Mutating a minibinder against an Oxalobacteraceae lipoprotein

The target is the ABC-type transport auxiliary lipoprotein component domain-containing protein from Oxalobacteraceae.

Target sequence: MMRACVAAAVVMLAGCASAPPEHFYSLSSGMGVVQAPAVRAAYYIELPAVTVPQQVARNQLVVTTGTGRVDLLELERWASLPASEIGQALSLTISGELGTIDVFRSPVPDKAPVYRISTNVQRFESAPGQYALIDAVWSVRLVGSTQVLTCRSVAQETVGAGYDELVAGHRRAVARIGGDISRAVKALAAGANSGC

Starting binder sequence: MSEEQREVFEELLELLEEIRENPRDEELWKRFKKMIFKVVSALEDDPERFAKIAWLLNLFNAFYPKDGEFSEEAEKHLENLIEYVEEELEKS

Backbone model:
Amino acid sequence: MMRACVAAAVVMLAGCASAPPEHFYSLSSGMGVVQAPAVRAAYYIELPAVTVPQQVARNQLVVTTGTGRVDLLELERWASLPASEIGQALSLTISGELGTIDVFRSPVPDKAPVYRISTNVQRFESAPGQYALIDAVWSVRLVGSTQVLTCRSVAQETVGAGYDELVAGHRRAVARIGGDISRAVKALAAGANSGC
Amino acid sequence: MSEEQREVFEELLELLEEIRENPRDEELWKRFKKMIFKVVSALEDDPERFAKIAWLLNLFNAFYPKDGEFSEEAEKHLENLIEYVEEELEKS
Repeated sequence: MMRACVAAAVVMLAGCASAPPEHFYSLSSGMGVVQAPAVRAAYYIELPAVTVPQQVARNQLVVTTGTGRVDLLELERWASLPASEIGQALSLTISGELGTIDVFRSPVPDKAPVYRISTNVQRFESAPGQYALIDAVWSVRLVGSTQVLTCRSVAQETVGAGYDELVAGHRRAVARIGGDISRAVKALAAGANSGC
Repeated sequence: MSEEQREVFEELLELLEEIRENPRDEELWKRFKKMIFKVVSALEDDPERFAKIAWLLNLFNAFYPKDGEFSEEAEKHLENLIEYVEEELEKS
């Protein structure tokens, strides 16, 4: 009886401890700033789903020390799958920079110019205290045209310790890649012989 | 705000309020995707208003629910979009 009462009391005291915190991260959260362009784009964009490597196609943050070891973090998670996070952030970055709307899977008015942007992430690397890296092959095509511009962007950002700094590094990496894509779309829309 | 812009914004507000009450209704989603182009057309000569609402539409559209789930992020963007439309309608 006394040992059972003591065990029950210990269990009740342990039950008062707070659960370990779980953290969710977004690449597009806090993107509330709108830049009004001097001239609205005369075209739309559409971004189909972004692809990512299978190794990172999960909610857990996938981190490395650069030694070939990869850790899946159970308490540090993406708010949605990385392909969705990158896709949302790219869509918002590019549409905001160009002054247009992402019309993916929308009934676009006849003859409105649409630039289709396909992005295939080759590497999505997370090294807390070292770097955040996105390596992507992307293409731009005016819908209805046979011409395709295909480019590669590698954005590596130095990051401080902790996962907030890591995610901020990935936001900067996405912004750089979005900037590369936006410049290519602007050049193509202006009739320039665009290159990477 | 022109009379055309006001009519389109009123239609958009009504639709957004229906979505708030019935977030899993696929017909409302189809109407929203069409509504985007009515809004864009009405703002052809209004670049400042276009820039603001285009951003809010892009935000909501990026987080609009899949498989019938309506996340806290999607709800936030919906409410921000509703608030903006209401504010613009009150200015006229």

All structures and outcomes below are computed from a structural model, so they are plausible predictions that no measurement has confirmed.

1. The binder mutations F37->A + V40->L are strongly disfavored by the calculation relative to the parent, the best design so far. In the parent's helix 2, F37 lies against target Y44, V103 and S106 through P109, while V40 touches target Y44 and hydrogen-bonds through its backbone to target R40. The mutant cannot be placed reliably on the target. Removing a ring from this largely nonpolar patch is a likely cause, though the larger leucine may contribute.

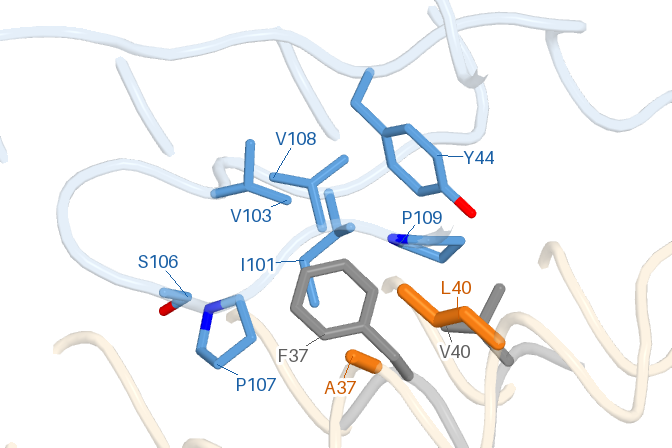
F37->A + V40->L near target Y44, V103 and P107, with old side chains gray, new ones orange and target residues blue. These views use one predicted model apiece and draw its polar contacts as dashes; the text goes by what most predictions agree on, which may be fewer bonds.

2. F50->K + W55->F is predicted to impair binding severely. In helix 3, F50 rests on target R40 and I101, and W55 covers target M31, V34, L92 and G96. With both changed, no dependable complex emerges. Lysine plausibly suits neither a positive arginine nor a hydrophobic isoleucine, but this step cannot separate the mutations.

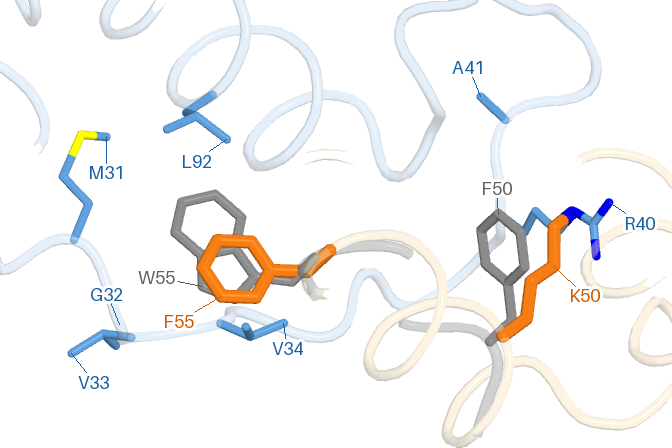
F50->K + W55->F laid onto the parent's pose, near target M31, V34, R40 and L92.

3. W55->T + E73->L is predicted to be beneficial and gives the new parent. Threonine gives up the tryptophan's hydrophobic contacts, and position 73 in helix 4 loses a glancing touch with target S29. Neither new residue contacts the target consistently, so the contacts do not explain the gain. They do show that a large, well-packed residue can be dispensable.

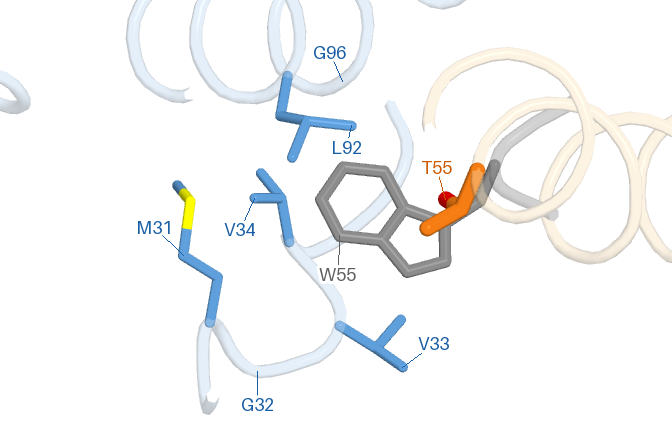
W55->T near target M31, V34, L92 and G96.

4. The calculation strongly disfavors N58->V. The parent's asparagine hydrogen-bonds to target S95 and the backbone of target T100 and D102, and leans on target I101. Valine touches only target S91, and nearby packing rearranges, with binder L59 leaving target L92. A valine side chain cannot form hydrogen bonds, and fresh packing elsewhere apparently fails to make up for them.

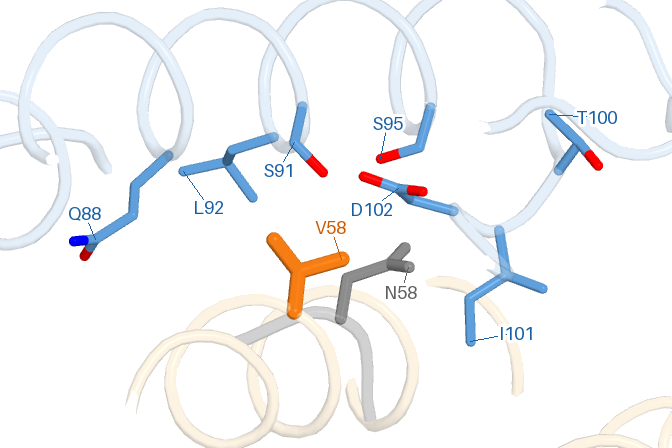
N58->V among target S91, S95, T100 and D102.

5. K34->M + F37->L is predicted to be deleterious. Methionine settles against target P107, which the lysine only grazes. L37 keeps target P107, V108 and P109 but no longer reaches Y44, V103 or S106. Leucine probably covers too little of the patch that the phenyl ring spans, although neither mutation is tested alone.

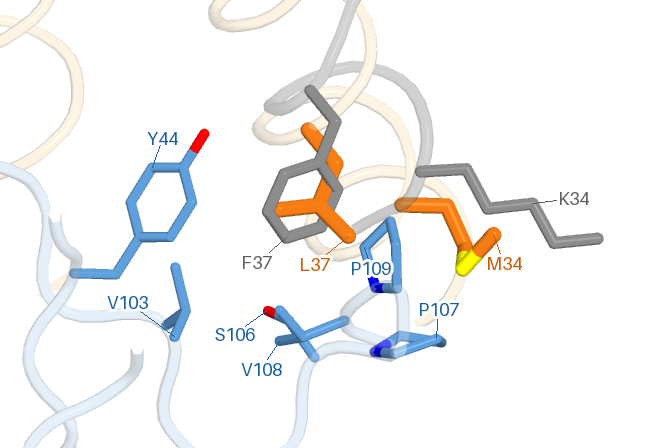
K34->M + F37->L beside target Y44, V103 and S106 through P109.

6. L43->F + N58->D is heavily disfavored. In the parent, the backbone of L43 bonds to target R40, and N58 bonds to target S95, T100 and D102; the mutant has no trustworthy placement. Aspartate keeps asparagine's shape but adds a negative charge and lacks its hydrogen-bond donor. That could disrupt the polar site, though the bulkier F43 may share the blame.

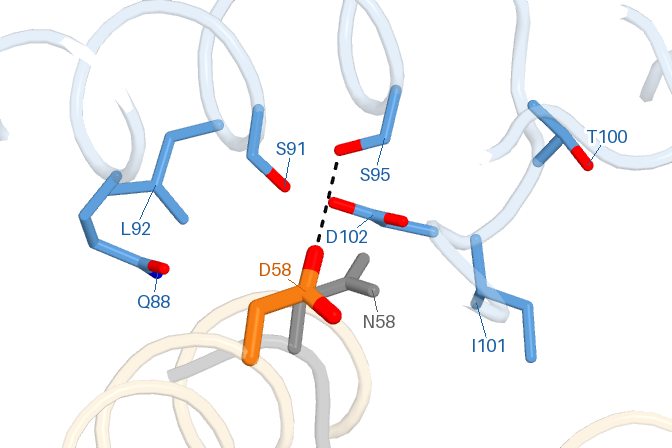
N58->D near target S95, T100, I101 and D102.

7. A51->V is predicted to impair binding. Alanine just brushes target A36, whereas valine packs against it. The closer contact does not account for the loss, and it shows that added packing need not be an improvement.

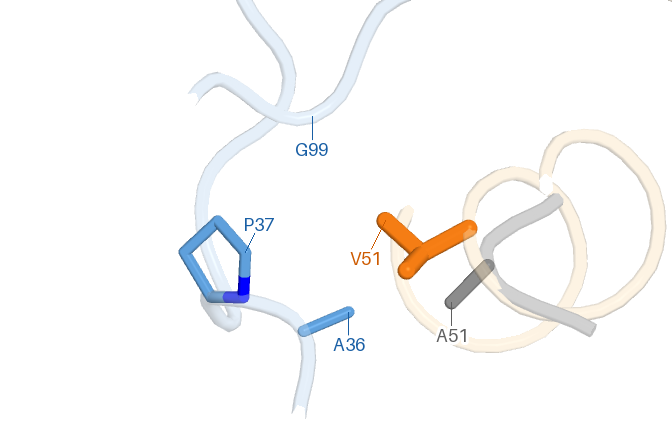
A51->V beside target A36, P37 and G99.

8. K33->Y is disfavored by the calculation. The lysine, in helix 2, lies against target S106, and tyrosine extends that contact to target R105 and P107. A rigid ring may suit this loop less well than a flexible chain, but the contacts show no clear cause.

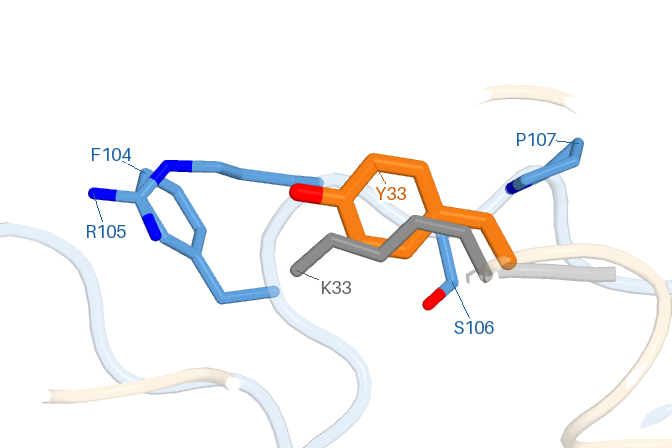
K33->Y against target R105, S106 and P107.

9. F37->D + V40->F is predicted to be highly deleterious. The packing of F37 on target Y44, V103 and the proline-containing loop, and of V40 on target Y44, gives way to an uncertain binding mode. Burying a carboxylate on that surface should be costly, and phenylalanine may crowd position 40. As in step 1, the two effects are entangled.

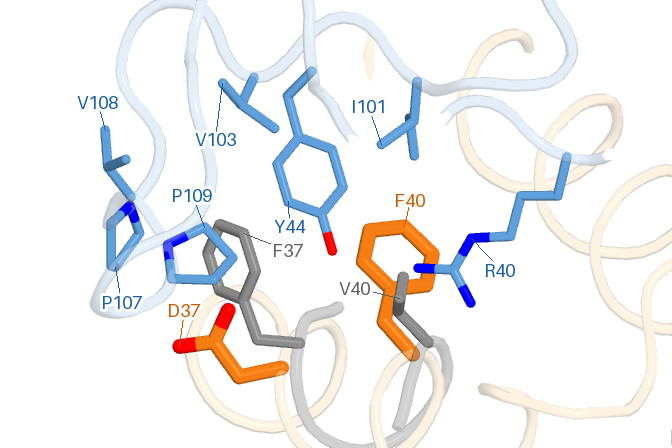
F37->D + V40->F near target R40, Y44, V103 and P109.

10. N58->Q + N61->D is favored by the calculation, and both mutations pass into the parent. Q58 retains the hydrogen bonds to target S95 and the D102 backbone and the contact with I101, losing the bond to T100. Position 61 gives up its own bond to the target D102 backbone and has no regular partner. Target I101 now meets binder F37 and V40 in place of I36 and A54, and binder F50 reaches target G99. Unlike valine or aspartate, glutamine preserves the amide, which probably explains why it fits, but the gain belongs to the pair.

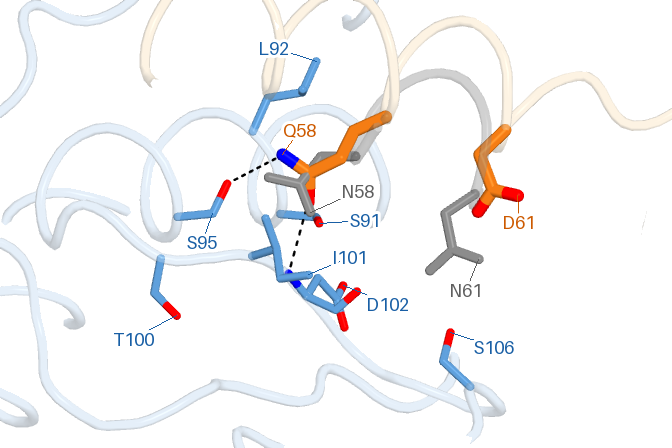
N58->Q + N61->D near target S95, I101, D102 and S106.

11. A51->V, made on this parent, is predicted to improve binding greatly and is carried forward. Alanine contacts only target A36, while valine reaches target V34, A36 and G96. Elsewhere, binder P47 meets target R40, and binder D61 forms a salt bridge with target R105. The same mutation is disfavored in step 7, and the parents differ only at positions 58 and 61. Those changes presumably seat helix 3 so that the branched side chain can fill the space between the target's loop and helix.

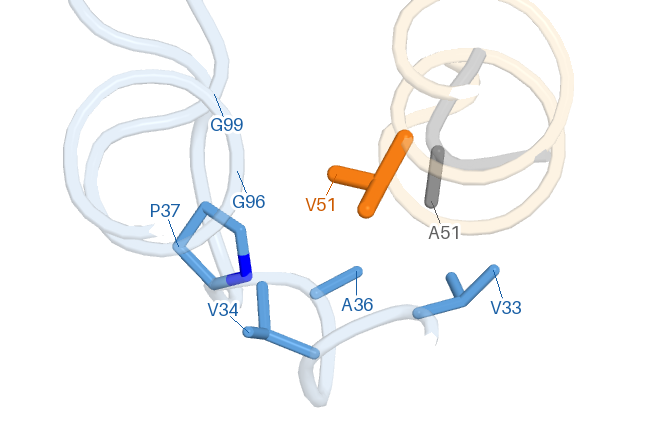
A51->V among target V34, A36 and G96.

12. The calculation sharply disfavors K33->Y + L59->W. K33 bonds to the backbone of target R105, close to its positive charge; tyrosine hydrogen-bonds to and lies against R105 without that repulsion. W59 keeps the leucine's contact with target L92 and adds target M31, G32 and V33. However, binder V51 loses target G96, and binder H77 loses its hydrogen bond to target S29. The bulky indole may displace its neighbors, but K33->Y is already unfavorable in step 8, so both may contribute.

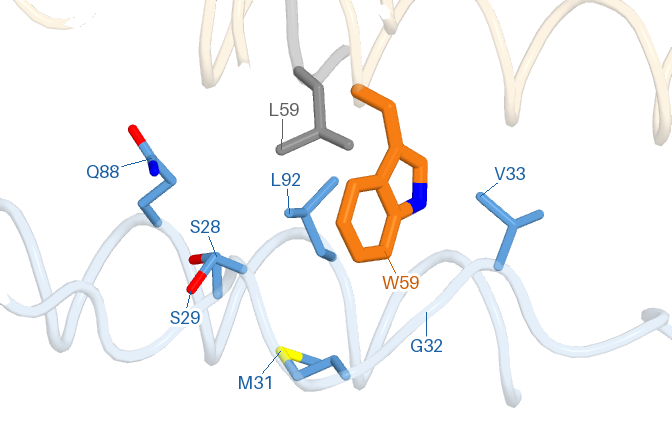
L59->W near target M31, G32, V33 and L92.

13. D61->E is predicted to be neutral, and the parent stays. D61 makes a backbone hydrogen bond and a salt bridge with target R105, whereas the longer glutamate merely skims target S106. Binder F37 also loses target P107. Since these losses cost so little, the salt bridge is probably not a main support of the interface.

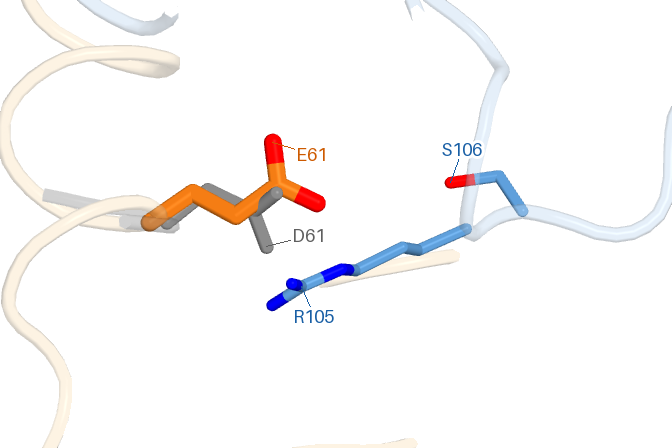
D61->E beside target R105 and S106.

14. D61->E + A62->V is predicted to impair binding markedly. E61 has no lasting target contact, and V62 touches target Q88 just as alanine does. Binder Q58, however, shifts toward target L92, losing its packing with target I101 and its bond to the D102 backbone. Because D61->E alone is neutral, valine is the likely cause, at least alongside E61. Its extra bulk, one helical turn from Q58, may push that residue off its partners.

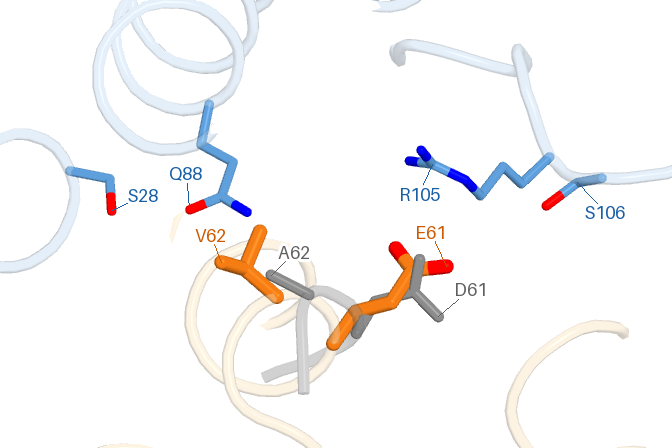
D61->E + A62->V near target S28, Q88, R105 and S106.

15. F50->V is strongly disfavored by the calculation. The parent's ring spans target R40, G99, T100 and I101, and with valine the model finds no convincing complex. This single mutation suggests that hydrophobicity is insufficient here without the ring's reach, which also fits the result with lysine in step 2.

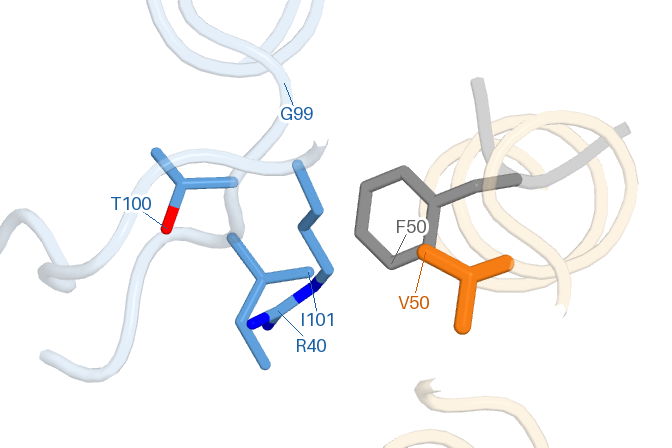
F50->V beside target R40, G99, T100 and I101.

The best design overall comes from step 11 and carries A51->V + W55->T + N58->Q + N61->D + E73->L. It is strongly favored over the starting binder, and its interface is modelled with confidence.

Final binder sequence: MSEEQREVFEELLELLEEIRENPRDEELWKRFKKMIFKVVSALEDDPERFVKIATLLQLFDAFYPKDGEFSELAEKHLENLIEYVEEELEKS

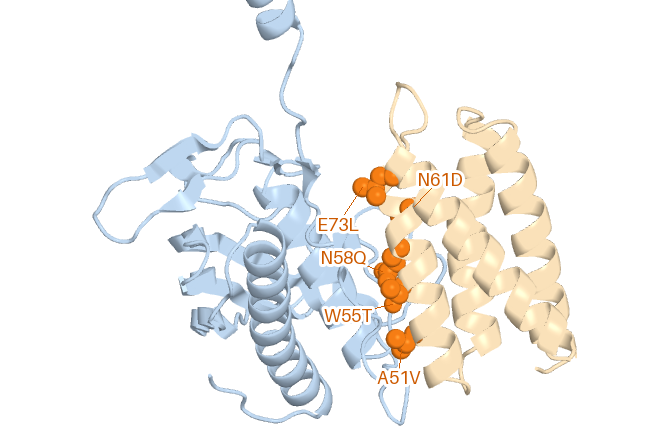
The final complex, with the target pale blue, the binder pale orange and the side chains that differ from the start as orange spheres.

For this target, the predictions favor a binder anchored at positions 37, 50 and 58. Phenylalanine at 37 covers target Y44, I101, V103 and S106 through P109, although every replacement tried comes with a second mutation. Phenylalanine at 50 spans target R40 and G99 through I101. An amide at 58, glutamine in the best design, hydrogen-bonds to target S95 and the D102 backbone. The backbone at binder positions 40 and 43 adds bonds to target R40.

Around these anchors, the predictions favor modest side chains: alanine at 62, and valine at 51 once Q58 and D61 are present. Position 55 does not need tryptophan, and 61 accepts either acidic residue. They disfavor designs that shrink or charge the aromatic anchors, remove the amide at 58, or add bulk at 33, 59 or 62, even when the larger residue touches more of the target.